Scientist: The target is a HEAT repeat domain-containing protein from Lachnoclostridium, possibly just one domain of it. The site spans several helices and their adjoining loops, and the binder is a 114-residue nanobody.

The target sequence is: MKVQRKEGLSMFGIGGSTEEKMQHLVRKKQWEKLRGKYLYSDANTRICLAKACGDSKSDESVNLLLAILEGNEEEVQIAALSALGKVGTDHVTSTLHLLLEKVPSENSKLRDAVLNSLNQIRNR

The starting nanobody is: QVQLVESGGGLVQVGGSLRLSCVVSGSNFALSSVGWYRQAPGKRREMVADITMLDKIKYAGSVKGRFTISRDNAKKTSYLQMNNVKPEDTGVYYCRLPRGRDYWGQGTQVTVSS

Co-folded model of the target and the binder:
Amino acid sequence: MKVQRKEGLSMFGIGGSTEEKMQHLVRKKQWEKLRGKYLYSDANTRICLAKACGDSKSDESVNLLLAILEGNEEEVQIAALSALGKVGTDHVTSTLHLLLEKVPSENSKLRDAVLNSLNQIRNR
Amino acid sequence: QVQLVESGGGLVQVGGSLRLSCVVSGSNFALSSVGWYRQAPGKRREMVADITMLDKIKYAGSVKGRFTISRDNAKKTSYLQMNNVKPEDTGVYYCRLPRGRDYWGQGTQVTVSS
């Protein structure tokens, strides 16, 4: 039997080999493969995709993260926002400010994630 | 669990107006793209209108200028305002969250009569 899981990821059912495959594809700039294989997958896989994109500062990484952010699960959206904080630029800042205006005030968890991403971009 | 519920369909006369609603639950609607699709009997389901999380809108050519898509993030609702309806607008109208895991509503019937 394979590596069962990394600590901290076992509850999501995602193996380390999936993360390694994504990181490899990001490093090789295989953006169309990443979109095709992972963008419409389950939530746990999309969280991994967001984290892998957070390791590469490029327009395509940002574009893929924005696509992941438009997904429908809050935990995936928060992961995408965290990754945008790591790799986003001034372009992303404008987008995040617009999103902050569109997130209802009662969703404090999501609003905090947007603000944290903005802070992270600012402090780099 | 994400659920989409359409309402507001019914019988409308040619040239008339109708407003459809799609209420979304179980999702953080504000960051989702939302689409409206329709299916006439014997035809494939087709896109009618789409609105992104940043309010960028696309329309099918056949409805441009007559239909208006909008959203209210606080109510987790998308609206499709149908004006100057034509017989070819008859069909079942579906809302959709197309990104990530694909979610569809059950549909609401619109029938245009002369």

How do the two meet?

Colleague: All the structures and changes in binding here are computed predictions, not measurements. Residues are numbered sequentially along each chain, not by an antibody scheme.

Of the nanobody's three binding loops, CDR1 sets Leu31 in a mostly hydrophobic pocket formed by target Leu69, Gln77, Leu99 and Leu110. CDR2 lays Met53 and Leu54 against target Leu99 and pairs Asp55 with target Lys102. CDR3 meets the polar target loop carrying Glu70, Asn72 and Glu73. This design is the current lead until a mutant ranks higher and replaces it.

Scientist: What does R99E do in CDR3?

Colleague: It is predicted to bind better and becomes the current lead. Binder Arg99 forms a salt bridge with target Glu70. Glutamate gives that up for a hydrogen bond to target Tyr40, keeping the backbone hydrogen bond to target Asn72. CDR1 also gains contacts, including Leu31 against target Val103. Reaching Tyr40 and settling CDR1 may be worth more than the charge pair.

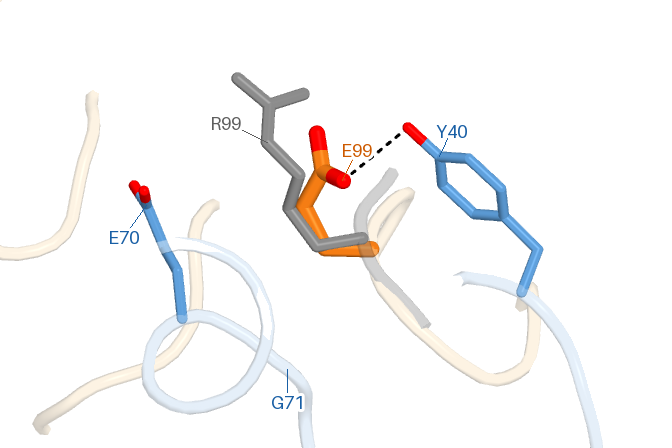
R99E is shown with target Tyr40, Glu70 and Gly71, the old side chain in gray, the new one in orange and target residues in blue. Throughout, dashed lines are the polar contacts of just the one model drawn; the text counts only contacts that most of the models share.

Scientist: And L54Q, in CDR2?

Colleague: It ranks far lower. Binder Leu54 rests against target Leu99, whereas the mutant cannot be placed reliably on the target. Glutamine is similar in size but polar, which suggests that this spot needs a hydrophobic contact.

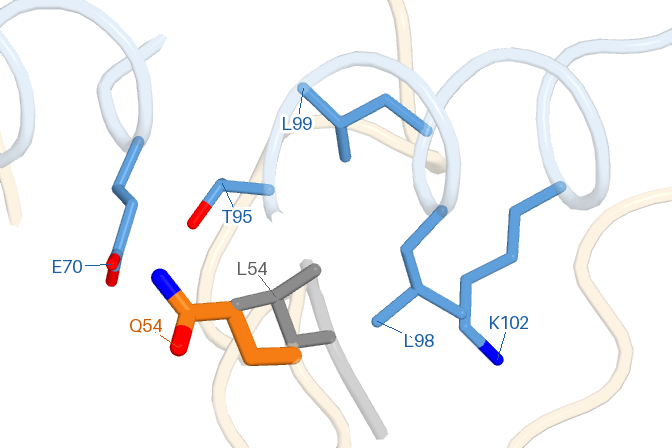
L54Q is shown with target Glu70, Thr95, Leu98, Leu99 and Lys102.

Scientist: What about L31H/M53K/E99Q, with a mutation in each loop?

Colleague: That mutant comes out far behind in the prediction, with no dependable bound structure. In the current lead, Leu31 and Met53 both touch target Leu69 and Leu99, while Glu99 bonds to target Tyr40. A polar histidine and a charged lysine plausibly suit those leucines poorly, but the three effects can't be separated.

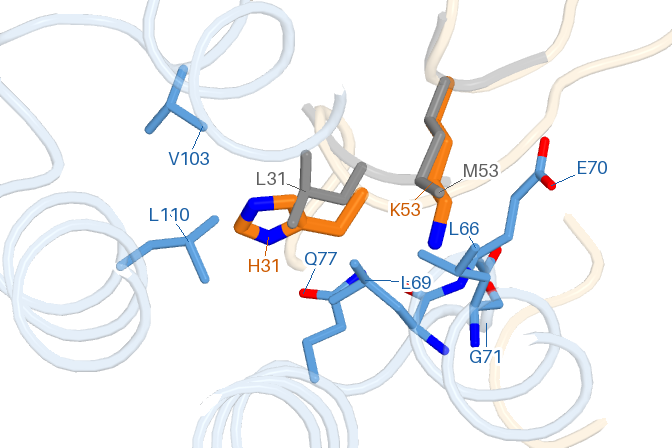
L31H and M53K are overlaid on the current lead's pose, near target Leu69, Glu70, Gln77, Val103 and Leu110.

Scientist: How does N28T/L31F fare in CDR1?

Colleague: It comes out ahead in the prediction, so both mutations join R99E in the current lead. Binder Phe31 keeps leucine's contacts with target Leu69, Leu99, Val103 and Leu110, and also reaches Gln77 and Val114. Binder Thr28 stays against target Glu74, trading asparagine's hydrogen bonds to Glu74 and Asn107 for one to Gln77. The larger ring probably fills the pocket more completely, though threonine may share the credit.

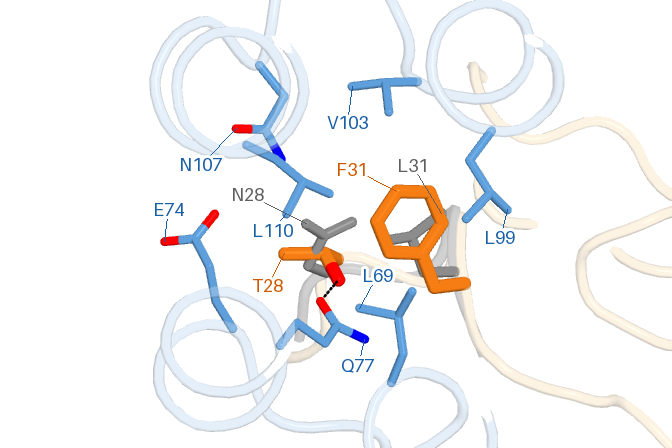
N28T and L31F are shown with target Leu69, Glu74, Gln77, Leu99, Val103, Asn107 and Leu110.

Scientist: What happens with E99L/G100E/Y103H in CDR3?

Colleague: It is expected to hurt a great deal. Binder Leu99 touches target Tyr40 without the hydrogen bond, and His103 loses tyrosine's hold on target Asn72 and Glu73. Binder Glu100 gains a salt bridge to target Arg46 but sits near the like charge of Glu73. Backbone bonds to target Asn72 go too, so the new charge pair seems too little compensation.

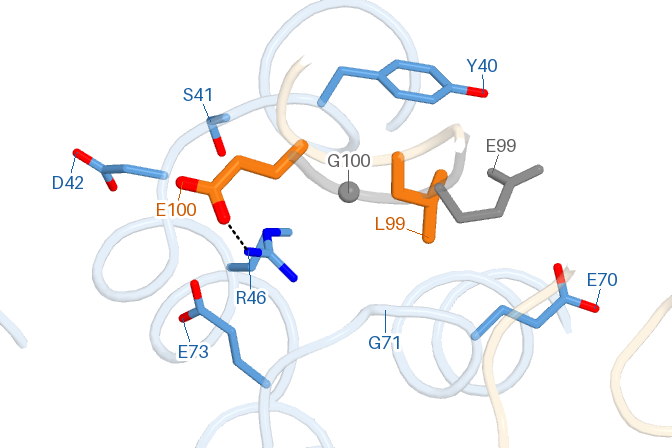
E99L and G100E are shown with target Tyr40, Asp42, Arg46, Glu70 and Glu73.

Scientist: And S27T/R101W/Y103N, across CDR1 and CDR3?

Colleague: This one is predicted to bind far worse. Binder Thr27 keeps serine's bond to the backbone of target Asn72. Binder Trp101 lies against target Arg46 and Gly71 but loses the backbone bond to Asn72, which the shorter binder Asn103 hardly reaches. The bond to target Tyr40 also disappears. Added bulk apparently fails to replace these polar contacts.

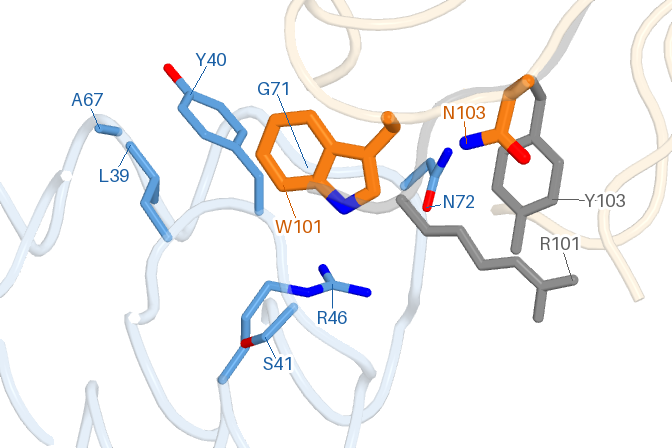
R101W and Y103N are shown with target Tyr40, Arg46, Gly71 and Asn72.

Scientist: What of M53W/G100P/R101S, in CDR2 and CDR3?

Colleague: It ranks much lower. Binder Trp53 retains methionine's contacts, adding target Leu66 and a hydrogen bond to Glu70, and binder Pro100 meets target Arg46. But binder positions 27 and 101 lose their bonds to target Asn72, and Phe31 no longer reaches target Val114. The bulky ring or the stiffer CDR3 may shift how the nanobody sits.

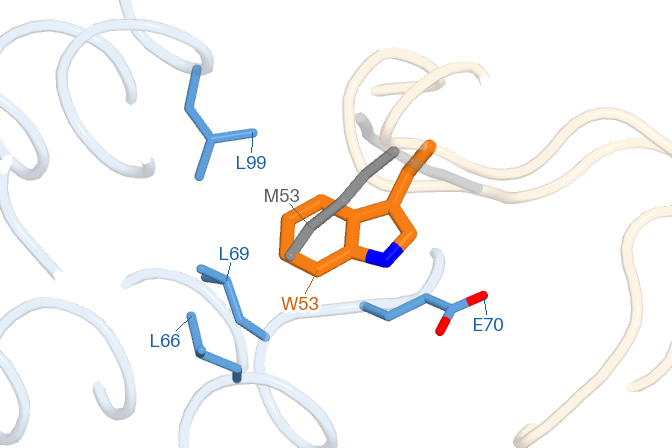
M53W is shown with target Leu66, Leu69, Glu70 and Leu99.

Scientist: What does K56S do in CDR2?

Colleague: It ranks about level, and the current lead keeps its lysine. Neither side chain makes a lasting contact with the target, which probably explains why length and charge matter so little here.

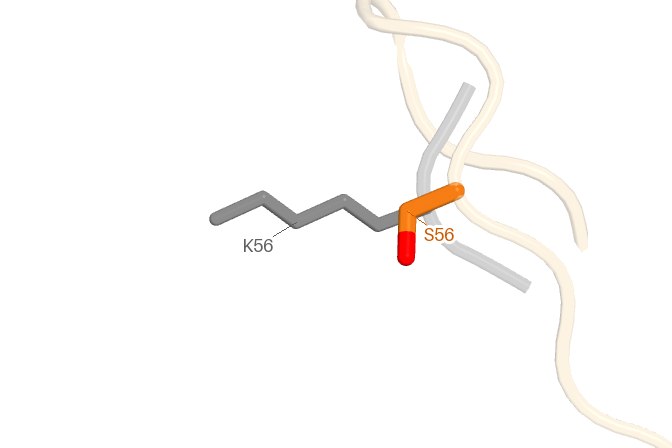
K56S is shown with no target residue close enough to be drawn.

Scientist: How about G100S in CDR3?

Colleague: The prediction puts it far behind. Binder Gly100 only grazes the target around Tyr40 and Arg46. Serine settles against Arg46, but binder Glu99 loses its bond to target Tyr40, and Arg101 its backbone bond to target Asn72. Glycine allows unusual backbone angles, which these particular neighbours may need to make their bonds.

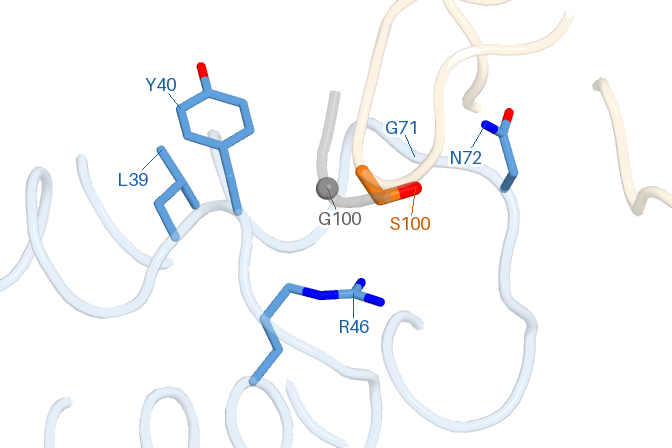
G100S is shown with target Leu39, Tyr40, Arg46, Gly71 and Asn72.

Scientist: And T28A/L54G, in CDR1 and CDR2?

Colleague: Predicted binding is much worse, and no trustworthy pose emerges. Alanine lacks the hydroxyl that binder Thr28 can offer target Gln77, and glycine removes the side chain covering target Leu99. Either loss could matter, and the second agrees with L54Q.

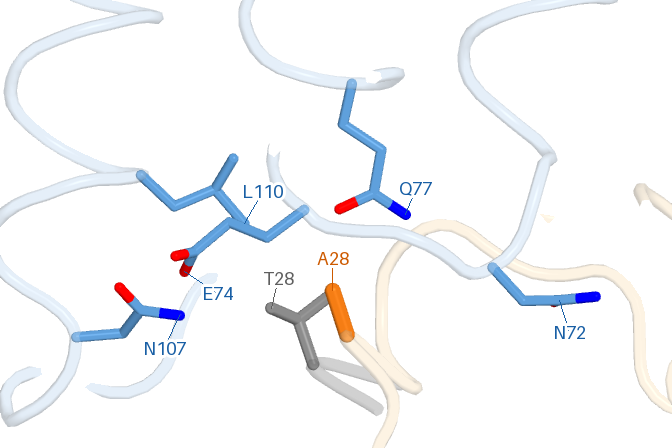
T28A is overlaid on the current lead's pose, near target Asn72, Glu74, Gln77, Asn107 and Leu110.

Scientist: Where does S32R/L97F/G100T land, changing CDR1 and CDR3?

Colleague: It ranks far lower, with its placement on the target uncertain. In the current lead, Ser32 hydrogen-bonds to target Asn72 and Leu97 leans on the same residue. All three replacements are larger, so crowding around that target loop is plausible, though there are no reliable new contacts to confirm it.

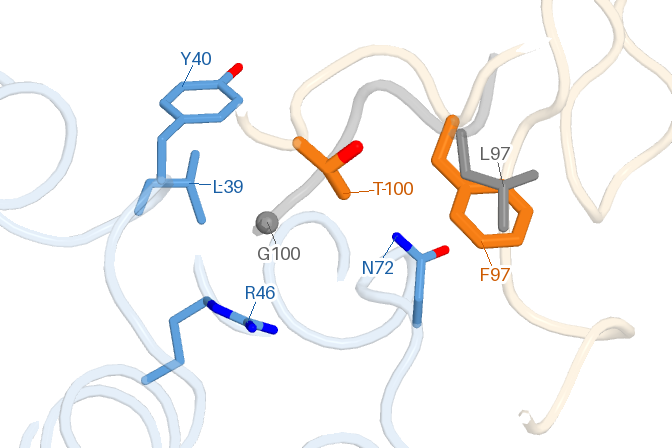
L97F and G100T are overlaid on the current lead's pose, near target Leu39, Tyr40, Arg46 and Asn72.

Scientist: What about R101L in CDR3?

Colleague: It is predicted to bind about as well, and isn't carried forward. Binder Arg101's backbone bond to target Asn72 gives way to a leucine contact with target Ser41. The exchange looks even, and the positive charge seems dispensable.

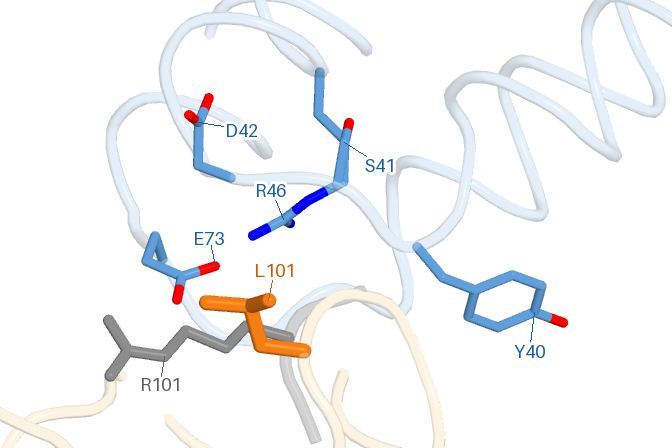
R101L is shown with target Tyr40, Ser41, Asp42, Arg46 and Glu73.

Scientist: How does F31L/M53I do, in CDR1 and CDR2?

Colleague: It is expected to hurt badly. Binder Ile53 touches the same target residues as methionine, but Leu31 falls short of target Val114, and binder Ser27 and Ser32 lose their bonds to target Asn72. That fits a pocket preferring phenylalanine, although isoleucine's branched shape could also disturb the fit.

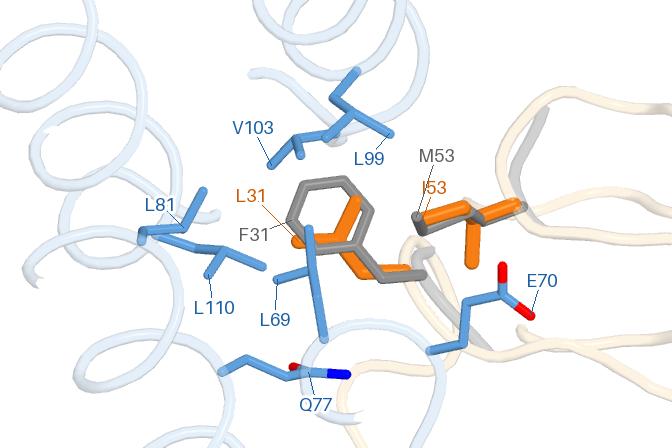
F31L and M53I are shown with target Leu69, Glu70, Gln77, Leu99, Val103 and Leu110.

Scientist: And R101P in CDR3?

Colleague: It comes out behind in the prediction. Proline touches target Arg46 and loses the backbone bond to target Asn72. Leucine loses that bond at no clear cost, so the penalty more likely comes from proline constraining the loop in its present sequence.

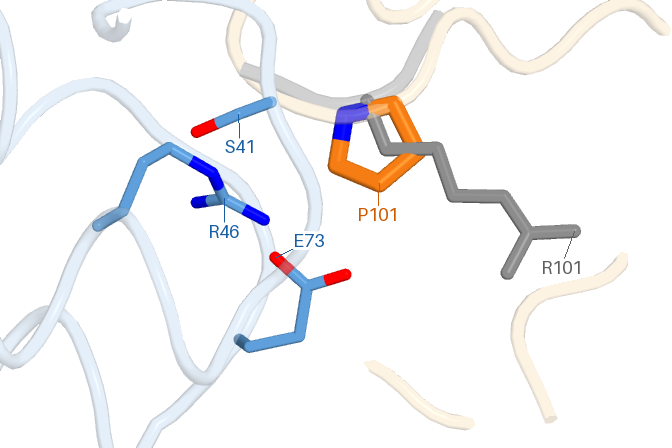
R101P is shown with target Ser41, Arg46 and Glu73.

Scientist: What does D55N do in CDR2?

Colleague: It is predicted to bind far worse. Binder Asp55 forms a salt bridge with target Lys102, whereas asparagine only brushes it. The nanobody's framework Asn73 also loses contact with target Pro104. Since aspartate and asparagine have nearly the same shape, the negative charge is probably what counts.

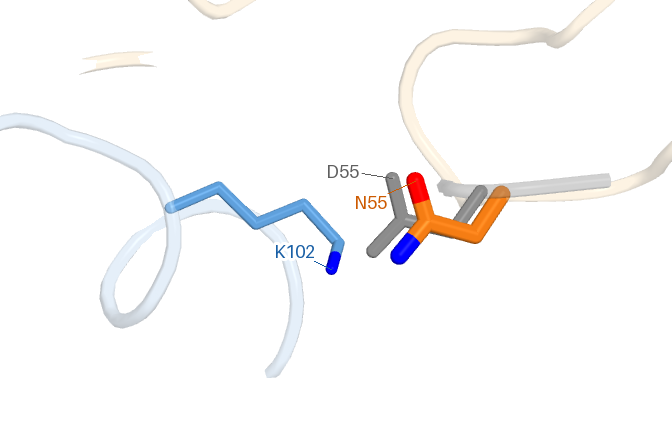
D55N is shown with target Lys102.

Scientist: How about S27T/A30P in CDR1?

Colleague: That mutant ranks lower. Binder Pro30 sits against target Val103 and Pro104, which alanine only skims, and Thr27 moves its hydrogen bond from the backbone of target Asn72 to that of Glu73. Binder Ser32 and Ser33 gain bonds to the target backbone, but Ser32 and Leu97 let go of target Asn72. With gains and losses so mixed, the contacts don't clearly explain the result.

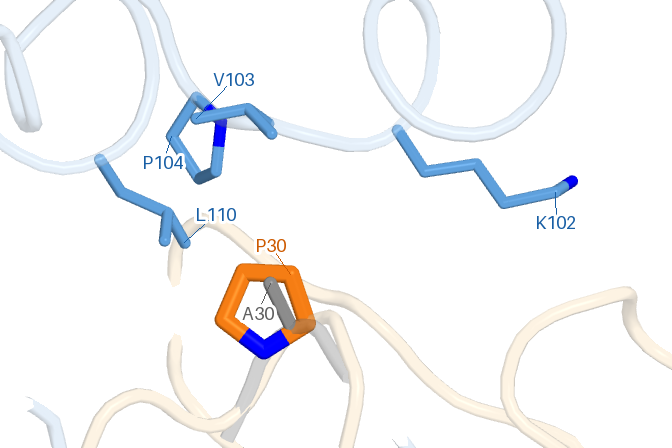
A30P is shown with target Lys102, Val103, Pro104 and Leu110.

Scientist: And F31K/S33N/D55I, across CDR1 and CDR2?

Colleague: It falls far behind in the prediction and has no convincing bound arrangement. Binder Lys31 would bring a charge into the hydrophobic pocket, Ile55 cannot pair with target Lys102, and Asn33 replaces a serine that bonds to target Glu70. Any of these could contribute.

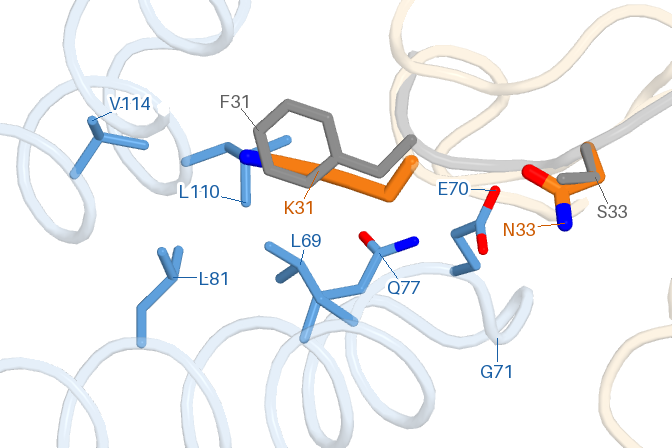
F31K and S33N are overlaid on the current lead's pose, near target Leu69, Glu70, Gln77, Leu110 and Val114.

Scientist: What happens with E99G/G100S/R101P in CDR3?

Colleague: It is predicted to bind better and becomes the current lead. Binder Gly99 and Pro101 hardly touch the target, giving up the earlier bonds to Tyr40 and Asn72. Instead, binder Ser100 lies against target Tyr40, hydrogen-bonds to its backbone, and uses its own backbone to bond with target Arg46. In CDR1, Phe31 and Ser32 gain backbone bonds to target Gly71.

G100S and R101P each rank lower alone, so their effects depend on their neighbours. Glycine at binder position 99 may restore the flexibility lost at 100, though no mutant tests it alone.

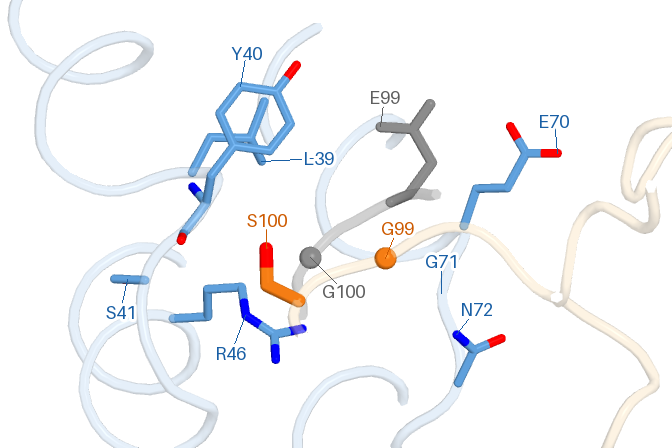
E99G and G100S are shown with target Tyr40, Arg46, Glu70, Gly71 and Asn72.

Scientist: Which design is best overall?

Colleague: That one, which carries N28T/L31F/R99G/G100S/R101P relative to the start. It is predicted to bind far better than the starting nanobody, and its interface is modelled with confidence.

Its sequence is: QVQLVESGGGLVQVGGSLRLSCVVSGSTFAFSSVGWYRQAPGKRREMVADITMLDKIKYAGSVKGRFTISRDNAKKTSYLQMNNVKPEDTGVYYCRLPGSPDYWGQGTQVTVSS

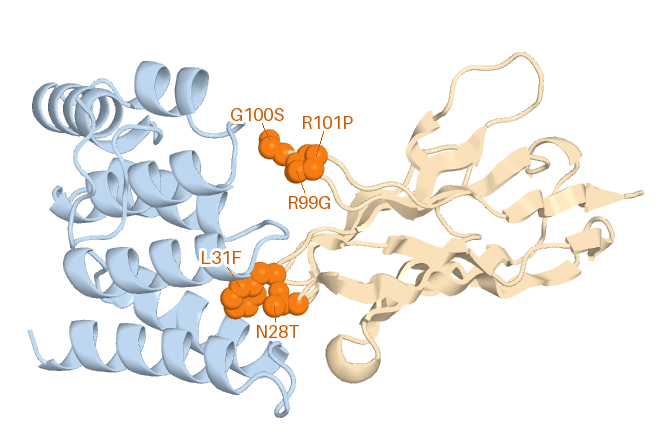
The whole final complex is shown with the target pale blue, the binder pale orange and side chains that differ from the start as orange spheres.

Scientist: So what does this target want from a binder?

Colleague: The predictions favor a hydrophobic centre. Binder Phe31 occupies the pocket running from target Leu69 to Val114, while Met53 and Leu54 cover target Leu99. Beside that, they favor a negative charge at binder position 55 for target Lys102, and small hydroxyl side chains at binder 28, 32 and 33 for target Gln77, Asn72 and Glu70, respectively. The evidence for Leu54 and Asp55 comes from single mutations, while the rest is inferred from combinations.

In CDR3, they favor Leu97 and Tyr103 against target Asn72, and a loop that can hydrogen-bond to target Tyr40, with binder positions 99 to 101 treated as a unit.

They argue against polar or charged residues in the hydrophobic centre, neutralizing binder Asp55, and adding bulk that gains contacts at the expense of hydrogen bonds to the target's loops.